The target is a DUF4168 domain-containing protein from Acetobacteraceae.

Target sequence: MENDMASFQTGNSGDAQPGSRPDNDMVSRVGVAAGKIALIQQEFTIQAQAETESDAREALAARARADAERAIDEQGISIQDYNAVLTAAETDKDLEQRLLEAAREVI

Starting minibinder: KKKKKKKKKKKLKELDEELIELFNFFLKAIRIRAKIIFPNSSDSRELIRKALYYLFARFIKLIGGDDDSKADALKEIVDEELEALEEEEEE

Predicted complex (target, then binder):
Amino acid sequence: MENDMASFQTGNSGDAQPGSRPDNDMVSRVGVAAGKIALIQQEFTIQAQAETESDAREALAARARADAERAIDEQGISIQDYNAVLTAAETDKDLEQRLLEAAREVI
Amino acid sequence: KKKKKKKKKKKLKELDEELIELFNFFLKAIRIRAKIIFPNSSDSRELIRKALYYLFARFIKLIGGDDDSKADALKEIVDEELEALEEEEEE
């Protein structure tokens, strides 16, 4: 019998495991937030190119960051979970495809 | 004047951390948008590469232009992403 990650020695009640795969609802929320952040990035690039003053460019960056954080918060997820899901998608093509399906509805 | 210089140095450090975080937000979003626009992997990788170059240029201006160590940090992030894109070309 092959041991699958020695999960037996960490048996939590209910089989809830920290860092488990995100479910489809979490993936959909992350994908929607990522799609909105892509739109924010495009707007930032246009606005920042038009600014000639350093302070004005810094204000645009601060606003873009606040908008990105709000997009994540509106989905009811933490920034940590958002980043973790996107990082996991870099090496998990099925997860990435789910993210793309969700983001496609926003973009 | 000397206290002003110390205060300016602390403010600059805080700004750099926030800019790096924003850069990473945008980097991950660029990948997603490119793959939606171009399901073909060759076209999406080309779009990602171009967008990264433009994003890098914009963030260099935000760092203050003269700080090579912070520009190097951003460049390292871009180089890692470009290297990952090249590995994906193994199709």

All structures and outcomes here were computed by comparing predicted interfaces, not measured.

## Mutant 1

The binder received Leu15Phe, Glu21Asp and Arg33Ile. Leu15 had touched the target's Glu58, Glu21 had formed a salt bridge with its Arg65, and Arg33 had hydrogen-bonded to its Gln42. Predicted affinity was far lower, with no reliable binding geometry. Shorter Asp and nonpolar Ile may have broken both polar links.

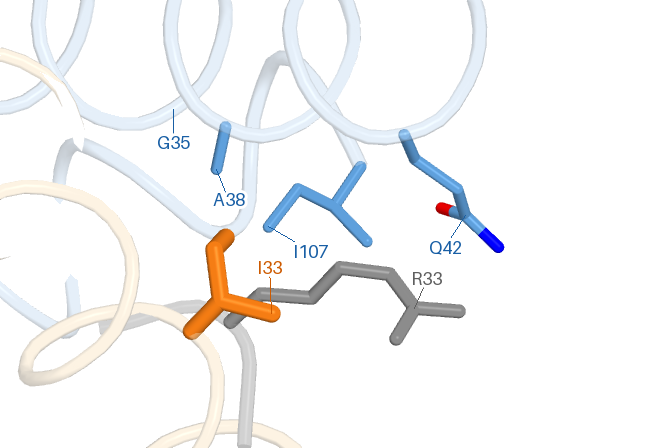
Arg33Ile near Ala38, Gln42 and Ile107, with the old side chain gray, the new one orange and target residues blue. In every panel, a dashed line is a polar contact in that particular model; the discussion ignores those that don't recur across predictions.

## Mutant 2

Leu22Met, Ile30Tyr and Leu62Phe replaced residues resting on the target's Ala61, Ala64 and Arg65 (Leu22), Gln41 (Ile30), and Phe44, Arg57 and Ala61 (Leu62). The mutant was predicted to bind much worse and could not be placed confidently. The added rings may have crowded the interface.

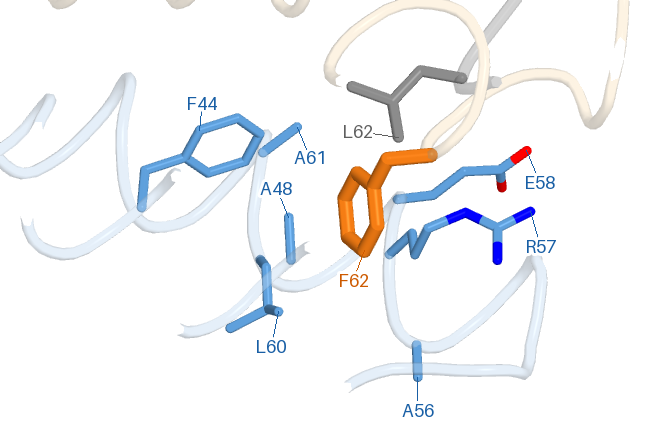
Leu62Phe overlaid on the earlier pose, near target Phe44, Arg57 and Ala61.

## Mutant 3

Next came Phe26Ser, Ile30Thr and Ile32Val. Phe26 had nestled among the target's Ile37, Ile40, Gln41 and Phe44, Ile30 against Gln41, and Ile32 against Leu86 and Leu100. The set was predicted to impair binding severely, leaving the pose uncertain. Every change removed hydrophobic surface, with Phe26's ring plausibly the costliest loss.

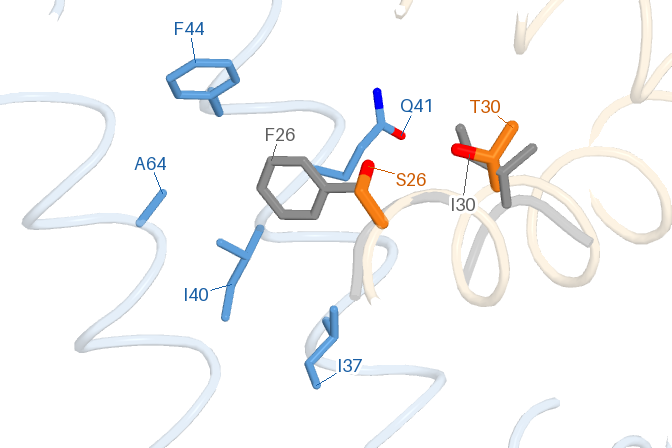
Phe26Ser and Ile30Thr overlaid on the earlier pose, near target Ile37, Gln41 and Phe44.

## Mutant 4

Glu21Asn and Leu22Pro altered two neighbors of the target's Arg65, while Lys28Met replaced a lysine that hydrogen-bonded to target Thr87 and paired with Glu90. Predicted affinity fell steeply, and no dependable complex emerged. Both salt bridges lost their binder charge, and proline probably distorted the helix.

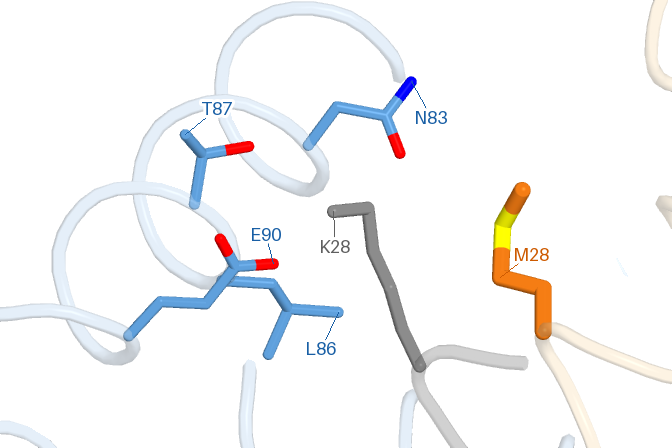
Lys28Met overlaid on the earlier pose, near target Leu86, Thr87 and Glu90.

## Mutant 5

This mutant combined Leu22Phe, Ala29Pro and Ile32Ala. Ala29 had sat against the target's Ile37 and Ala38, between the contacts of Leu22 (around Ala64) and Ile32 (Leu86, Leu100). The combination was predicted to be very harmful, with no trustworthy pose. Proline, which cannot donate a backbone hydrogen bond, was again a suspect.

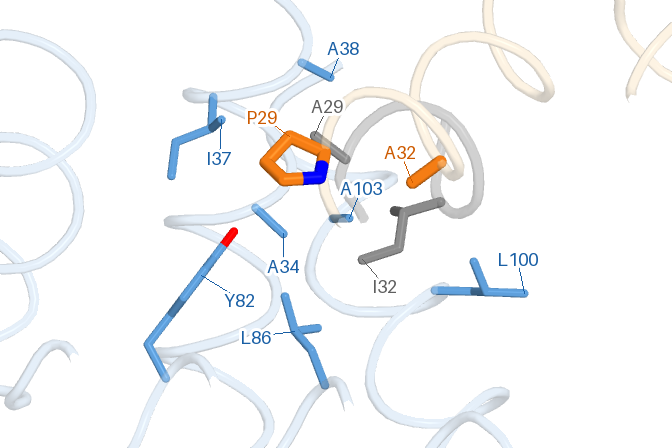
Ala29Pro and Ile32Ala overlaid on the earlier pose, near target Ile37, Ala38 and Leu100.

## Mutant 6

Of Lys6Arg, Lys9Phe and Ile36Val, only the last changed an interface residue: Ile36 had touched the target's Leu100, Ala103 and Arg104. The mutant was predicted to bind better and became the running best. Val36 kept Leu100 and Arg104 and traded Ala103 for Ile107. It may have fitted more comfortably, though the other mutations could have helped without touching the target.

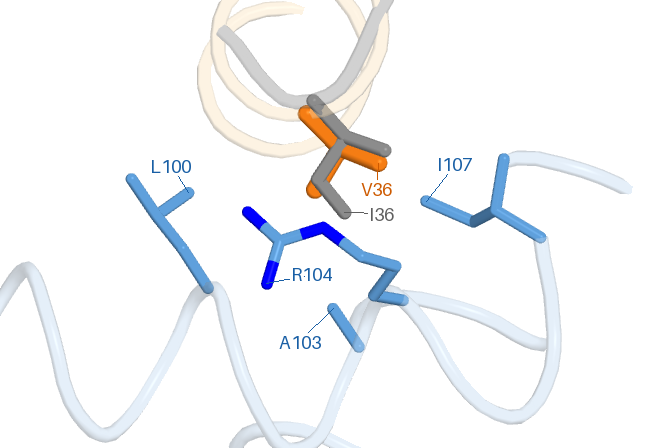
Ile36Val among target Leu100, Ala103, Arg104 and Ile107.

## Mutant 7

Phe25Leu, Ile32Tyr and Arg33Gln followed. Phe25 had lain against the target's Ile72, Ile79 and Tyr82, Ile32 now against Ala34 and Leu100, and Arg33 against Ala38, Gln42 and Ile107. Predicted affinity was much lower and the placement unreliable. Tyrosine may have been too bulky, or glutamine too short, but no mutation could be singled out.

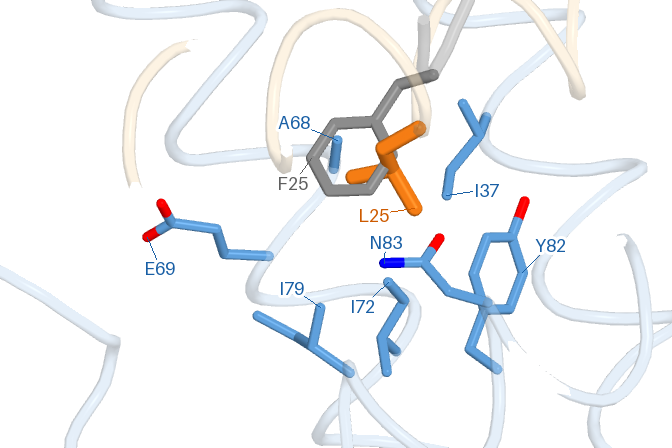
Phe25Leu near target Ile72, Ile79 and Tyr82.

## Mutant 8

The mutations were Ile30Ala, Ile60Leu and Lys61Asp. Ile30 had leaned on the target's Gln41, Lys61 had grazed its Arg57, and Ile60 had no lasting partner. Together they were predicted to improve binding, giving a new running best.

Asp61 settled against Arg57, plausibly replacing charge repulsion with attraction. Ala30 only brushed Gln41, which binder Leu55 now reached. Binder Phe26 also gained target Ala64, and Arg58 gained Ala48, suggesting a closer fit.

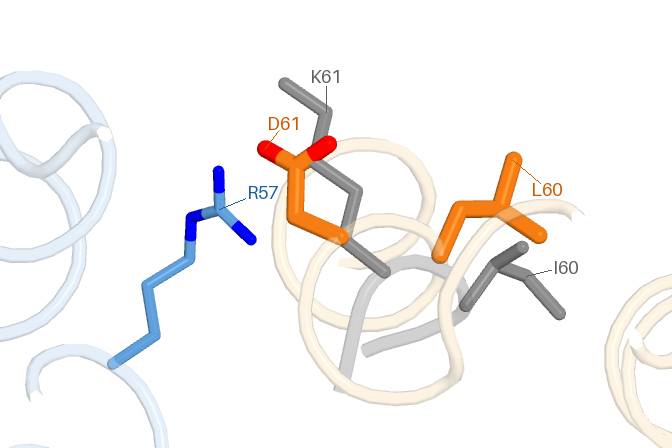
Lys61Asp and Ile60Leu, shown with target Arg57.

## Mutant 9

Glu21Gln, Lys28Tyr and Ile32Leu changed residues that now contacted the target's Arg65, Leu86 and Leu99, respectively. The trio was predicted to be harmless but no improvement, so the running best stayed.

Gln21 hydrogen-bonded to Arg65, Tyr28 kept Leu86, and Leu32 shifted to Leu100 and Ala103. Gains elsewhere, including a salt bridge from binder Arg31 to target Glu90, may have offset losses such as Leu55's contact with target Gln41.

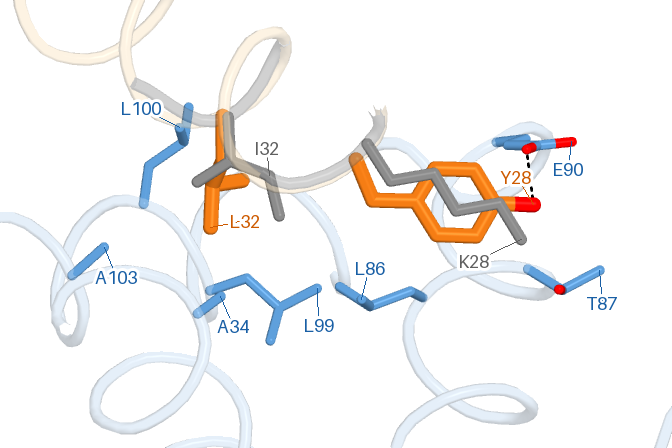
Ile32Leu and Lys28Tyr near target Leu86, Leu100 and Ala103.

## Mutant 10

Leu55His, Arg58Ser and Asp61Glu all fell on the binder's third helix. Leu55 had met the target's Gln41, Arg58 had stretched along Thr45, Ala48 and Gln49, and Asp61 had met Arg57. Binding was predicted to be far worse. The replacements only skimmed the target, and binder Leu62 lost target Ala61. Serine was probably too short to stand in for arginine.

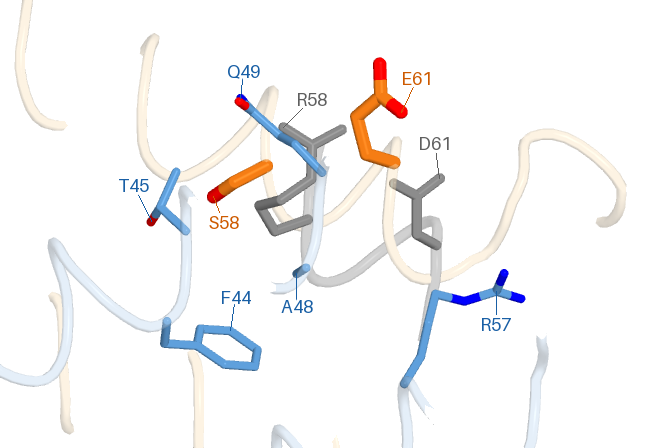
Arg58Ser and Asp61Glu near target Thr45, Gln49 and Arg57.

## Mutant 11

Here Arg58Ser joined Glu21Tyr and Val36Tyr. Besides Arg58's contacts, this involved Glu21's bridge to target Arg65 and Val36's seat among target Leu100, Arg104 and Ile107. Predicted affinity dropped sharply, without a credible pose. Tyrosine may have overfilled valine's place, compounding the loss of two charged side chains.

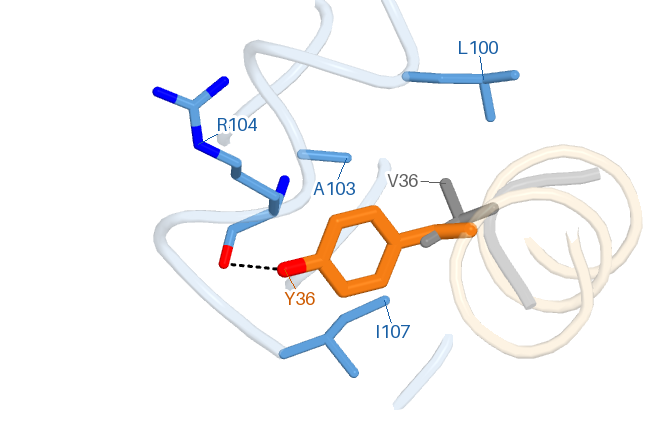
Val36Tyr near target Leu100, Arg104 and Ile107.

## Mutant 12

Lys35Tyr replaced a lysine that paired with the target's Glu96 and touched Leu100. Arg58Lys and Asp61Asn changed the partners of target Gln49 and Arg57. The mutant was predicted to bind much worse. Tyr35 kept Leu100 but lost the salt bridge, Asn61 hardly reached Arg57, and Lys58 held no stable contact. Positive charge alone seemed insufficient at position 58.

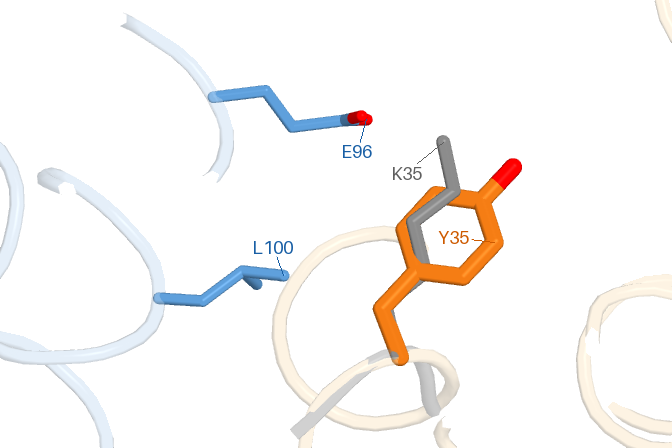
Lys35Tyr beside target Glu96 and Leu100.

## Mutant 13

Glu21Gln, Phe25His and Leu55Asp altered the residues facing the target's Arg65, its Ile72/Ile79/Tyr82 patch and its Gln41, respectively. They were predicted to impair binding greatly. Asp55 hydrogen-bonded to Gln41, but Gln21 let go of Arg65 and His25 kept only Tyr82. Since mutant 9 had tolerated Gln21, the loss of hydrophobic side chains was the likelier cause.

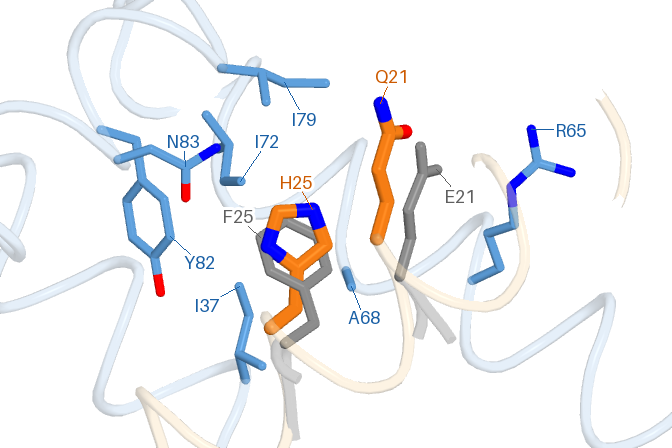
Phe25His and Glu21Gln near target Arg65, Ile72 and Tyr82.

## Mutant 14

This mutant carried Leu22Phe, Phe26Glu and Ile32Ser. Leu22 had touched the target's Ala61 and Arg65, Phe26 the pocket around Ile37 and Phe44, and Ile32 Leu99. Predicted affinity was far lower, and the pose was unresolved. Burying a charge in Phe26's largely nonpolar pocket would probably be costly.

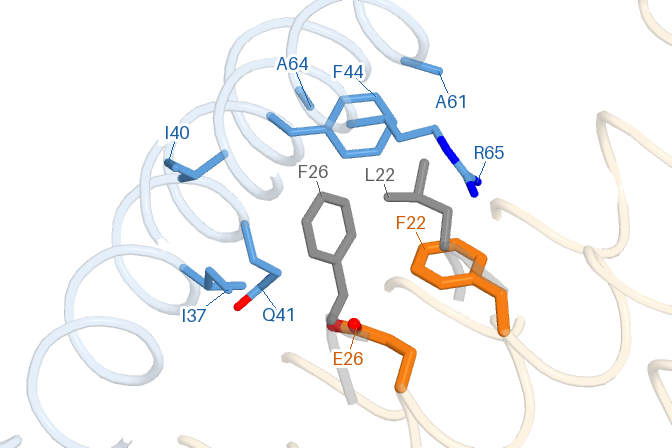
Phe26Glu and Leu22Phe overlaid on the earlier pose, near target Ile37, Phe44 and Arg65.

## Mutant 15

Ile32Phe enlarged the residue beside the target's Leu99, while Lys8Leu and Ala57Glu changed positions without persistent target contacts. The set was predicted to be very harmful. Yet Phe32 touched target Gly31, Ala34, Leu86, Leu99, Leu100 and Ala103, so the contacts offered no clear explanation. The ring may have been wedged too tightly, or the other mutations may have unsettled the binder.

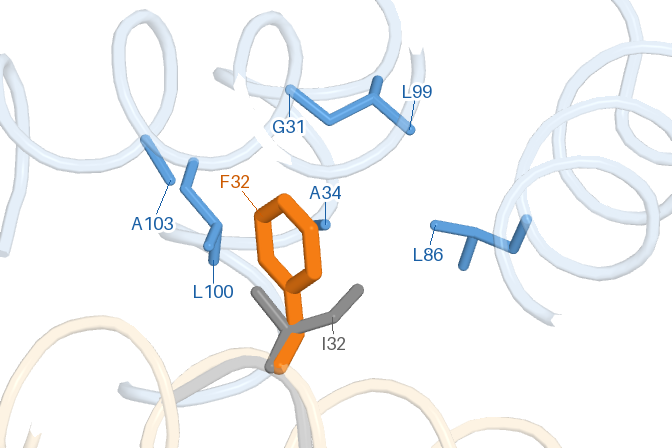
Ile32Phe among target Ala34, Leu86, Leu99 and Leu100.

## Mutant 16

Phe25Leu returned alongside Lys28Arg and Tyr54Glu. Phe25 had covered the target's Ile72, Ile79 and Tyr82, Lys28 had touched Leu86, and Tyr54 had brushed Thr45. The mutant was predicted to bind better and became the running best.

Arg28 kept Leu86, hydrogen-bonded to Thr87 and to Asn83's side chain and backbone, and formed a salt bridge with Glu90. Leu25 lay against Ile37 and Tyr82, and Glu54 against Thr45. Arginine's network was a plausible source of the gain, though it was never tested alone. Leucine's acceptance here suggested that mutant 7 had suffered from its other mutations.

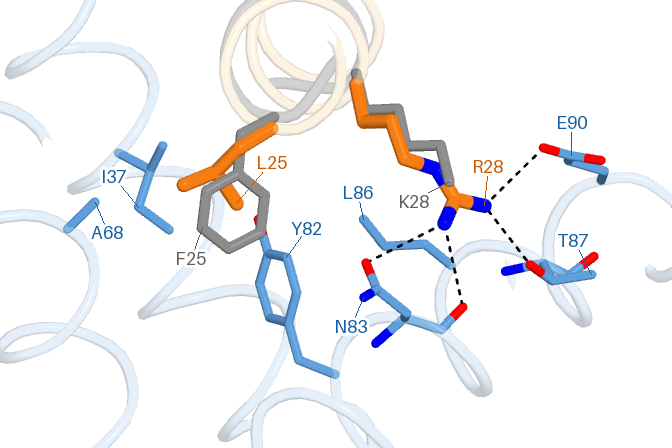
Phe25Leu and Lys28Arg near target Tyr82, Asn83, Thr87 and Glu90.

## What the target wants

The best design combined the mutations of mutants 6, 8 and 16, and was predicted to bind far better than the start.

Final sequence: KKKKKRKKFKKLKELDEELIELFNLFLRAARIRAKVIFPNSSDSRELIRKALYELFARFLDLIGGDDDSKADALKEIVDEELEALEEEEEE

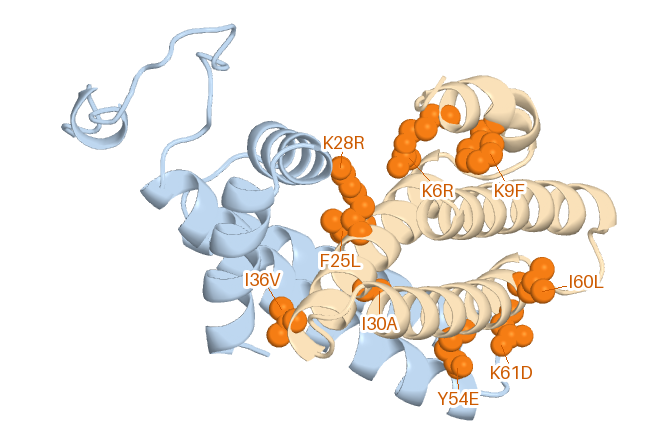
The final complex, with the target pale blue, the binder pale orange and side chains that differ from the start as orange spheres.

The predictions favor a hydrophobic stripe along the binder's second helix: Leu22, Leu or Phe at 25, Phe26 in the target's Ile37/Phe44 pocket, small Ala29, Ile or Leu at 32, and compact Val36. Around it, they favor polar partners: Glu21 for the target's Arg65, Arg28 for Asn83, Thr87 and Glu90, Arg33 for Gln42, and Lys35 for Glu96. On the third helix, they favor Leu55 against target Gln41, long Arg58 across Thr45 to Gln49, and Asp61 and Leu62 beside Arg57.

Because mutations came in groups, each preference is an inference. The predictions argue against prolines in the binding helix, polar residues at 25 and 26, aromatic rings at 22, 32 and 36, and replacing Arg33 or Arg58.